Interviewer: The starting design is an antibody Fv with these heavy (HC) and light (LC) chains: VH: QVQLQQWGAGLLKPSETLSLTCAVYGGFLRLYHWSWIRQPPGKGLEWIGEISLDGITNYNPSLKSRVTMSVDTSKNQFSLKVSSVTAADTAVYFCARQAMGLGPMDVWGKGTTVTVSS VL: QSVLTQPPSASGTPGQRVSISCSGSSSNIGSSDVWWYQQLPGTAPKLLIFNNEFRPSGVPDRFSGSKSGTSASLAISGLRSEDEADYYCAAYDKSLKAPVFGTGTKVTVL

Its target is a VapC45 PIN like domain-containing protein: MKAQIDENLPPALARAIDAIAGTDEHEVFHVREFVMPGTTDLELFDAATQRGIRVHVTQDHHHRKPAEREAIARLGLTVFVLAKGWSTFNHYERAARLLEWWPKMMQQAELVQPGAMFRVPHARASGGRLTQIKVSR

The predicted pose of the binder on its target:
Amino acid sequence: MKAQIDENLPPALARAIDAIAGTDEHEVFHVREFVMPGTTDLELFDAATQRGIRVHVTQDHHHRKPAEREAIARLGLTVFVLAKGWSTFNHYERAARLLEWWPKMMQQAELVQPGAMFRVPHARASGGRLTQIKVSR
Amino acid sequence: QVQLQQWGAGLLKPSETLSLTCAVYGGFLRLYHWSWIRQPPGKGLEWIGEISLDGITNYNPSLKSRVTMSVDTSKNQFSLKVSSVTAADTAVYFCARQAMGLGPMDVWGKGTTVTVSS
Amino acid sequence: QSVLTQPPSASGTPGQRVSISCSGSSSNIGSSDVWWYQQLPGTAPKLLIFNNEFRPSGVPDRFSGSKSGTSASLAISGLRSEDEADYYCAAYDKSLKAPVFGTGTKVTVL
Repeated sequence: MKAQIDENLPPALARAIDAIAGTDEHEVFHVREFVMPGTTDLELFDAATQRGIRVHVTQDHHHRKPAEREAIARLGLTVFVLAKGWSTFNHYERAARLLEWWPKMMQQAELVQPGAMFRVPHARASGGRLTQIKVSR
Repeated sequence: QVQLQQWGAGLLKPSETLSLTCAVYGGFLRLYHWSWIRQPPGKGLEWIGEISLDGITNYNPSLKSRVTMSVDTSKNQFSLKVSSVTAADTAVYFCARQAMGLGPMDVWGKGTTVTVSS
Repeated sequence: QSVLTQPPSASGTPGQRVSISCSGSSSNIGSSDVWWYQQLPGTAPKLLIFNNEFRPSGVPDRFSGSKSGTSASLAISGLRSEDEADYYCAAYDKSLKAPVFGTGTKVTVL
């Protein structure tokens, strides 16, 4: 499974997850590896799918625009949105917590129909649940 | 897409060792564990155990003393042995791909019928 | 002994809603996610619902799952003749340190 970490999260986070996930033949990239700063989300998503990326991870506090949600669905990306409470973590806590969630996130992406969006709660993976973010039409 | 093909001897005498093999096509990944499940005639499903690609096993406690699983990563295969079989071991045996963390079995083999004579 | 208890049968006419209960304990459903499997006659089980409520790709949206406390439920809305099958719940049991399956429910379409 190929995944990418959005610009609103640090490149070092992607490297930390990639180092561990690589033992399961997963690859984790940061969007700066593929696109220049200022690239629109639509261009970013298109470039990601051309590289075989199926998963996009972001910490976005704003709802995506309808065109962006449509593009996620059309391009068949699975998107994980880190809940607002994740902003309270330091960089060690955030990396550890994302590693804890990573197997469950990859399992979700493998099983569900592509094009869905899920919220990752601030909770521990053992006690927390992914919730689907509905796409308005 | 991942597919599982299983085989092994279907007719055994009491005290023999049951031996089944499952081949994995389309990805033999470390993220998954590889499991065996059995279903006696007209009855429900029973999880037998799982094995990781590193050879780490977890067995159903009720069967643990008689069960051995193995993996051959060079052939993308995993195997089940059940020693000292009795009529109670008569069942359809399924191999399955199991998500890590003892999660769901999302891909199943077609099953192998094993009969232990009386 | 099965750790998860289901009704042995359920039935309905085409178009009706059928619900299947799965009763467990704090060591399984109360602490772990629930999965549901569909087994058509003469075939292997197929994953129908995972982690309480999610459908794998290709499973119709008339199938839904839920969990409350130590119990779970599978609902089939708009019942169709191809839904005639055995249905099993499953969960990890912390005391047994193993996945456990429910007793199974045969759904009949009248």

How does the antibody sit?

Designer: All structures and binding outcomes here are computed, with no experiment behind them. Numbering is sequential along each chain, and residues without HC or LC belong to the target. CDR-H3, CDR-L2 and framework residue LC F50 gather around the helix bearing Q107, Q108 and L111, while CDR-H1 meets the loop at D24 and E25.

Interviewer: HC L31 rests on D24 and hydrogen-bonds to it through the backbone, while HC R97 grazes E110. Any binding benefit from HC L31V+R97H?

Designer: None. It's a predicted liability. No reliable pose emerges, so contacts cannot explain why.

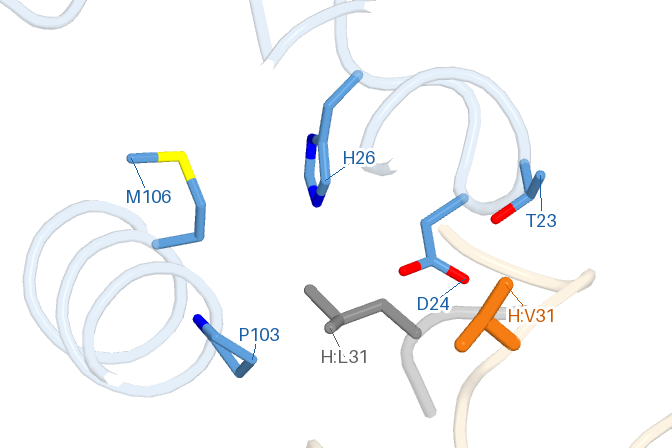
HC L31V is overlaid on the earlier pose near D24 and H26, with the old side chain gray, the new one orange and target residues blue. Here and below, any dashes link polar atoms that lie close in one sampled model; the text counts only contacts that most of the models share.

Interviewer: In CDR-L2, LC E53 forms a salt bridge with R129, and LC F54 lies against Q108 and F118. Assume LC E53D+F54L is introduced. Is binding predicted to drop?

Designer: Yes, it's predicted to drop, and the pose becomes uncertain. The shorter acid may lack reach, or leucine may replace the ring poorly.

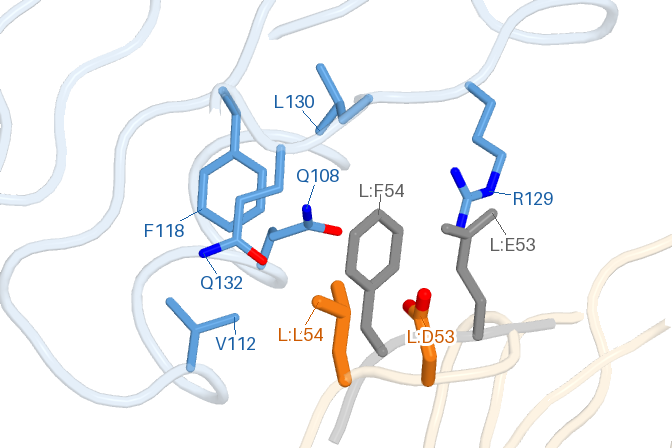
LC E53D+F54L is shown with Q108, F118 and R129.

Interviewer: HC M100, in CDR-H3, brushes Q107. Is HC M100S + LC F54N, which also replaces that ring, deleterious?

Designer: Yes, severely in the prediction, with no dependable pose. Losing hydrophobic cover over F118 is a plausible cause, though neither edit is isolated.

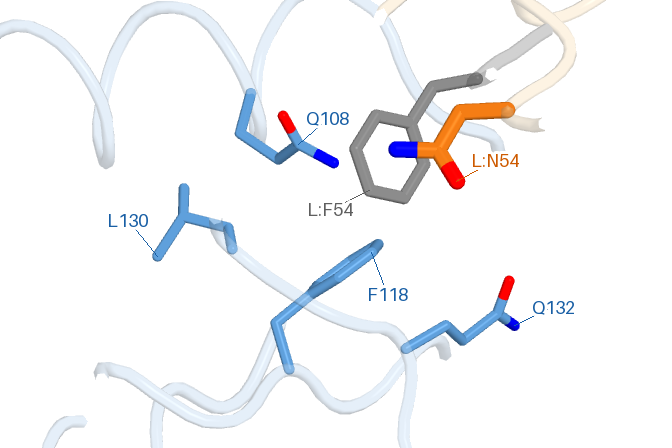
LC F54N is shown with Q108 and F118.

Interviewer: Will HC L31F+M100L, at those contacts with D24 and Q107, let the binder engage more strongly?

Designer: No, far less strongly, as modelled. The placement is too uncertain to supply a reason.

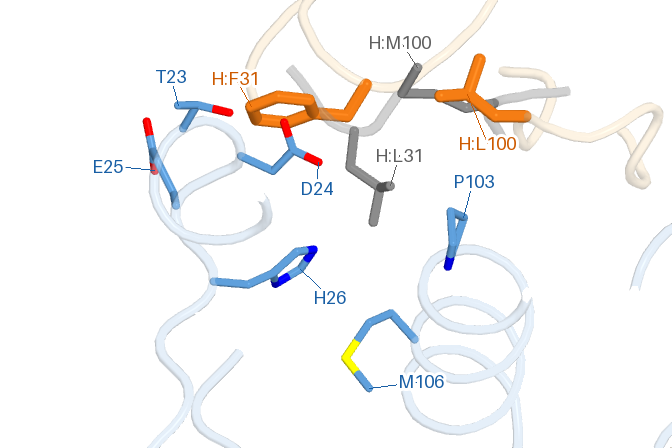
HC L31F+M100L is shown with D24, H26, P103 and M106.

Interviewer: HC P104 in CDR-H3 just reaches Q107, and LC N52 in CDR-L2 skims R129. Any benefit from HC P104N + LC N52Q?

Designer: Yes, a predicted benefit, and this becomes the baseline. LC Q52 settles against R129, perhaps through its extra length. HC N104 has no consistent contact, though removing proline may relax the loop.

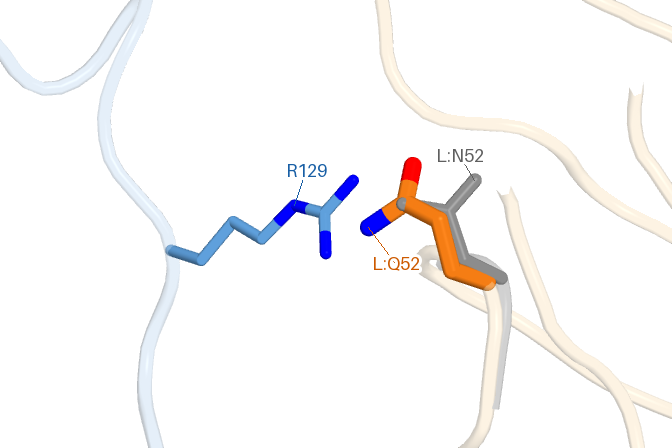
LC N52Q is shown with R129.

Interviewer: In CDR-H3, HC A99 now grazes Q107 and HC D106 leans on L111. With HC A99M+D106P, is binding predicted to drop?

Designer: No, it's predicted to rise, so both carry forward. HC M99 presses against Q107 and HC N104 gains a hydrogen bond to it, although HC P106 only brushes L111 and LC L47 loses its packing there. Methionine may fill space while proline shapes the loop.

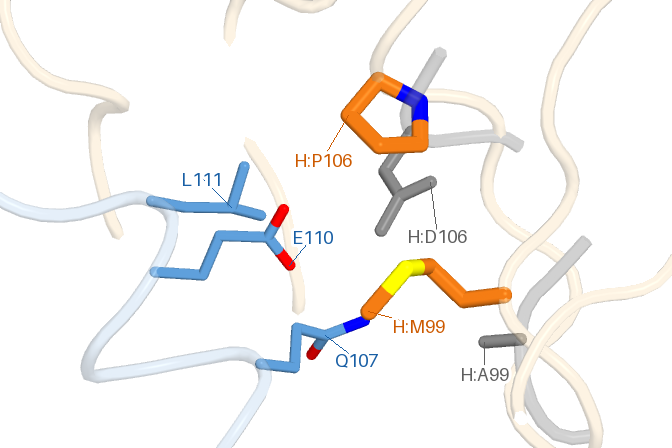
HC A99M+D106P is shown with Q107, E110 and L111.

Interviewer: Is HC M99A+N104L, changing both those partners of Q107, deleterious?

Designer: Yes, predicted binding weakens. HC A99 hardly reaches Q107, and HC L104 lies against it without the hydrogen bond. That suggests Q107 prefers both nonpolar cover and a polar partner.

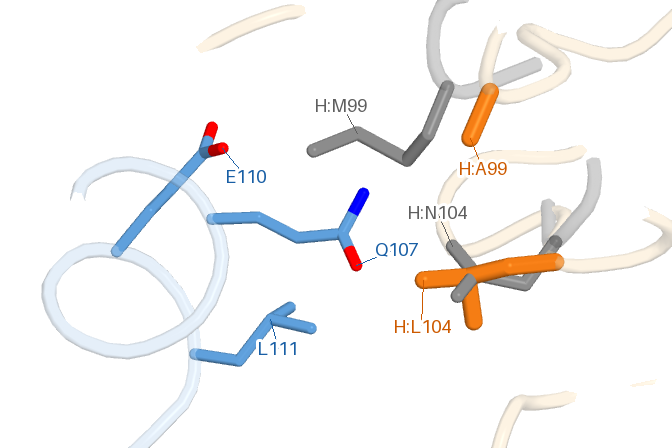
HC M99A+N104L is shown with Q107, E110 and L111.

Interviewer: In the baseline's CDR-H1, HC L31 contacts D24 and H26, and HC Y32 hydrogen-bonds to E110. Will HC L31G+Y32F engage more strongly?

Designer: No, about as strongly in the prediction, so the baseline stays. HC G31 merely grazes D24, HC F32 has no stable contact, and HC L29 leaves E25. These contacts seem dispensable here.

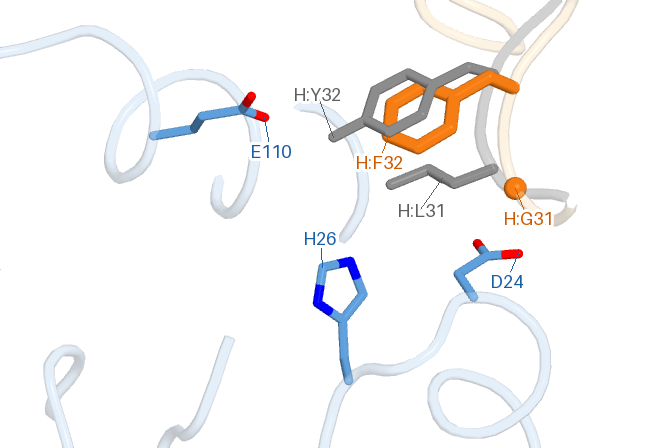
HC L31G+Y32F is shown with D24, H26 and E110.

Interviewer: LC F50 covers Q107, Q108, L111 and V112, and LC N51 hydrogen-bonds to Q107. Any benefit from LC F50V+N51Q?

Designer: None. It's a large predicted liability, without a trustworthy pose. Valine probably cannot span the ring's patch, though the longer amide may also fit badly.

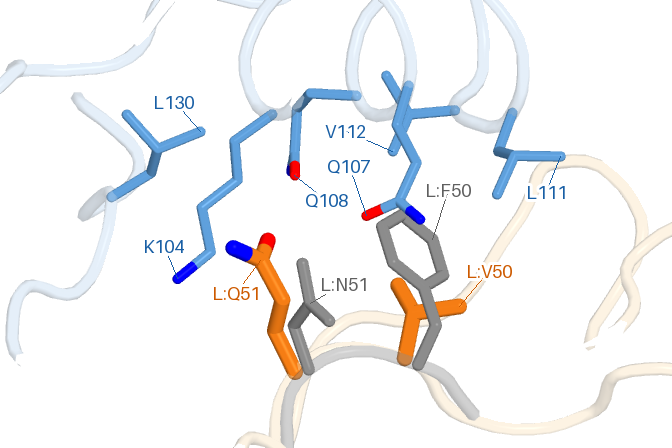
LC F50V+N51Q is overlaid on the earlier pose near Q107, Q108, L111 and V112.

Interviewer: LC D33, in CDR-L1, makes a salt bridge with K104, while HC Y32 bonds to E110. Assume HC Y32H + LC D33N. Does predicted binding drop?

Designer: Yes, steeply, and the pose is unresolved. Since an earlier step tolerates losing the tyrosine's bond, I suspect the lost charge, but histidine could do its own harm.

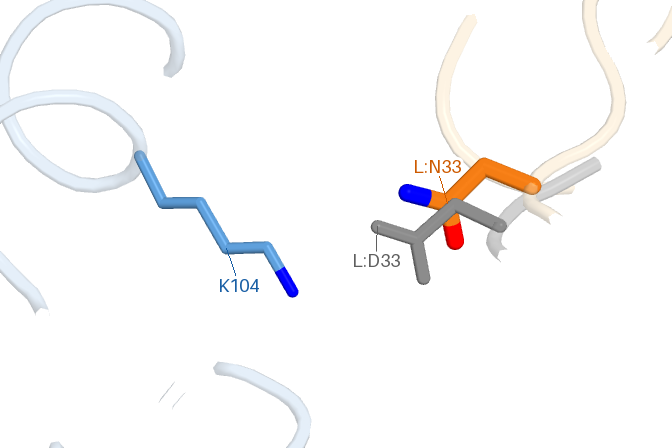
LC D33N is shown with K104.

Interviewer: HC P106 skims L111, and LC N51 has its hydrogen bond to Q107. Is HC P106D + LC N51D deleterious?

Designer: Yes, it's predicted to be. HC D106 still skims L111, but LC D51 only brushes K104 and Q108. HC N104 also loses its Q107 bond, and HC L31 leaves D24. Aspartate's inability to donate a side-chain hydrogen bond may matter, as may the loop's lost proline.

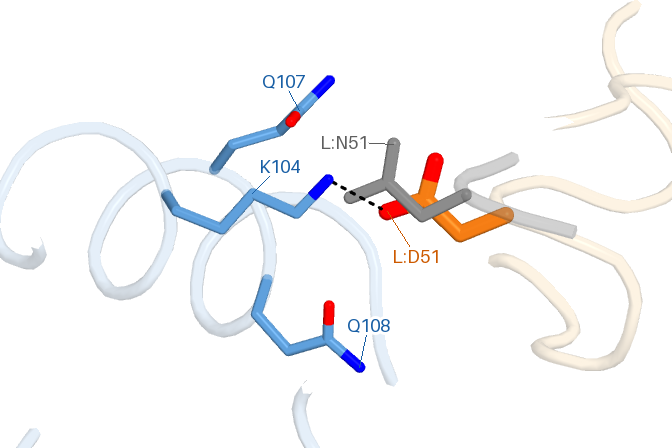
LC N51D is shown with K104, Q107 and Q108.

Interviewer: HC H33 in CDR-H1 and HC Q98 in CDR-H3 make no lasting target contact. Will HC H33S+Q98S let the binder engage more strongly?

Designer: Yes, more strongly as modelled, giving a new baseline. Neither serine holds the target, but HC M99 gains P103 and M106, and HC L102 gains P103, while HC L31 releases D24. Smaller neighbours may give CDR-H3 room to settle onto the helix.

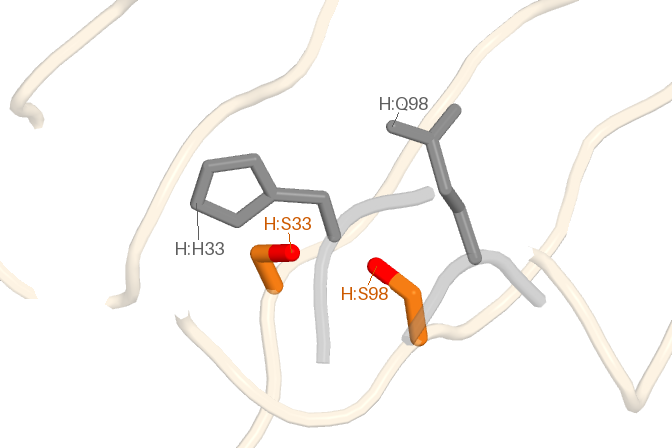
HC H33S+Q98S is shown with no target residue close enough to draw.

Interviewer: HC Y32 still bonds to E110, and LC F54 covers Q108 and F118. Any benefit from HC Y32F + LC F54I?

Designer: None. Predicted binding is far worse. HC F32 hardly meets E110, and LC I54 keeps Q108 but loses F118. The missing light-chain ring is the likelier cause, since HC Y32F is tolerated in another pairing.

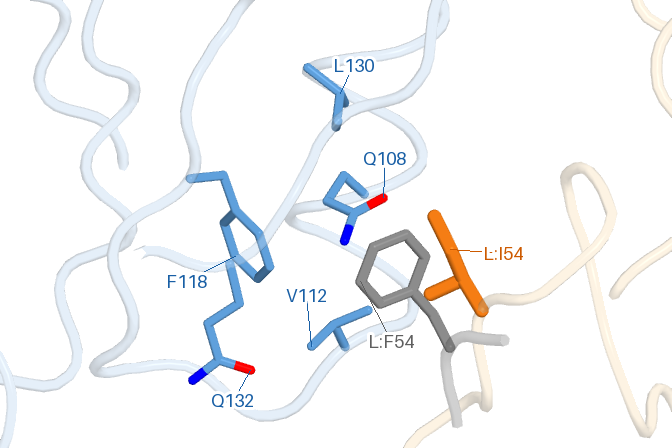
LC F54I is shown with Q108, V112 and F118.

Interviewer: HC L31 now rests on H26, next to that tyrosine bonded to E110. With HC L31S+Y32R, is binding predicted to drop?

Designer: Yes, it's predicted to drop, even though HC S31 meets D24 and HC R32 forms a salt bridge with E110. HC M99 loses P103 and M106, which may outweigh those gains.

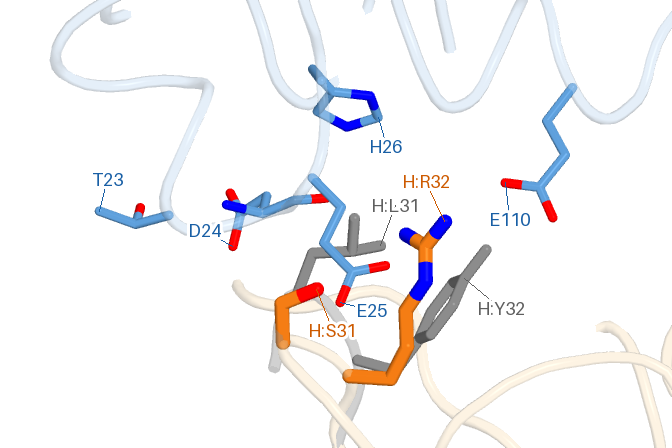
HC L31S+Y32R is shown near D24, H26 and E110, with the old binder overlaid on the new pose.

Interviewer: HC L29 in CDR-H1 touches T23, and HC L102 in CDR-H3 lies across P103, K104 and Q107. Is HC L29I+L102D deleterious?

Designer: Yes, the predicted loss is large. Neither new residue keeps a steady contact, HC M99 loses M106, and HC N104 loses its Q107 bond. A short, charged side chain probably suits the nonpolar surface of P103 poorly, though HC L29I may contribute.

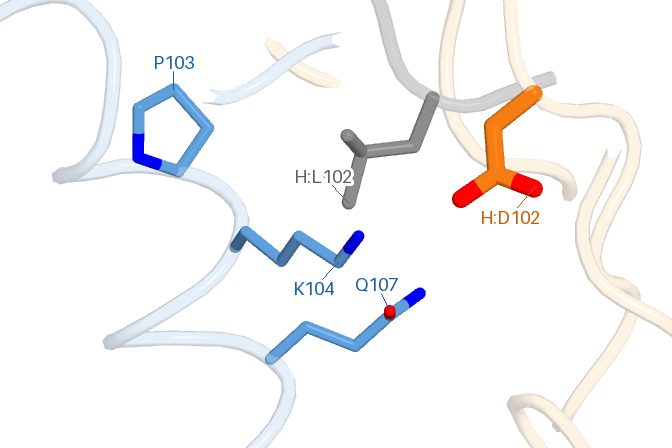
HC L102D is shown with P103, K104 and Q107.

Interviewer: HC N104 hydrogen-bonds to Q107, and LC Q52 now only grazes R129. Will HC N104M + LC Q52D engage more strongly?

Designer: No, far less strongly in the prediction. LC D52 gains a salt bridge with R129, but HC M104 offers Q107 only packing. HC M99 loses M106, and HC L102 loses P103 and Q107. The asparagine's bond may help seat the whole loop.

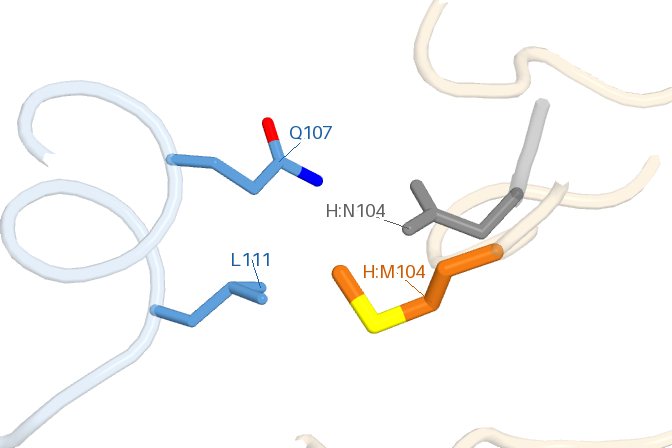
HC N104M is shown with Q107 and L111.

Interviewer: Which design comes out best?

Designer: The one carrying HC H33S+Q98S+A99M+P104N+D106P and LC N52Q. It has a confidently modelled interface and far better predicted binding than the start: VH: QVQLQQWGAGLLKPSETLSLTCAVYGGFLRLYSWSWIRQPPGKGLEWIGEISLDGITNYNPSLKSRVTMSVDTSKNQFSLKVSSVTAADTAVYFCARSMMGLGNMPVWGKGTTVTVSS VL: QSVLTQPPSASGTPGQRVSISCSGSSSNIGSSDVWWYQQLPGTAPKLLIFNQEFRPSGVPDRFSGSKSGTSASLAISGLRSEDEADYYCAAYDKSLKAPVFGTGTKVTVL

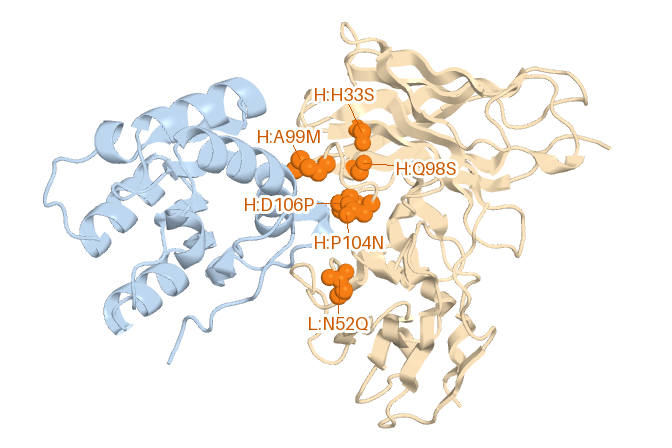
The final complex is shown with the target pale blue, the binder pale orange and side chains that differ from the start as orange spheres.

Interviewer: What does this target want from a binder?

Designer: The predictions favor hydrophobic cover along the helix from P103 to L111, supplied by HC M99, HC L102, HC P106 and the ring of LC F50, with another aromatic at LC F54 over Q108 and F118. Polar partners complete the site: an amide at HC N104 for Q107, an acid at LC D33 for K104, HC R97 and HC Y32 for E110, and LC S57 bonding to Q113 and the L111 backbone. Small residues at HC 33 and HC 98 seem to help indirectly.

They disfavor replacing those light-chain rings, putting an acid at HC 102, making HC 104 nonpolar, or gaining a salt bridge at the cost of CDR-H3 packing. Because every step pairs two edits, each single-position preference remains an inference.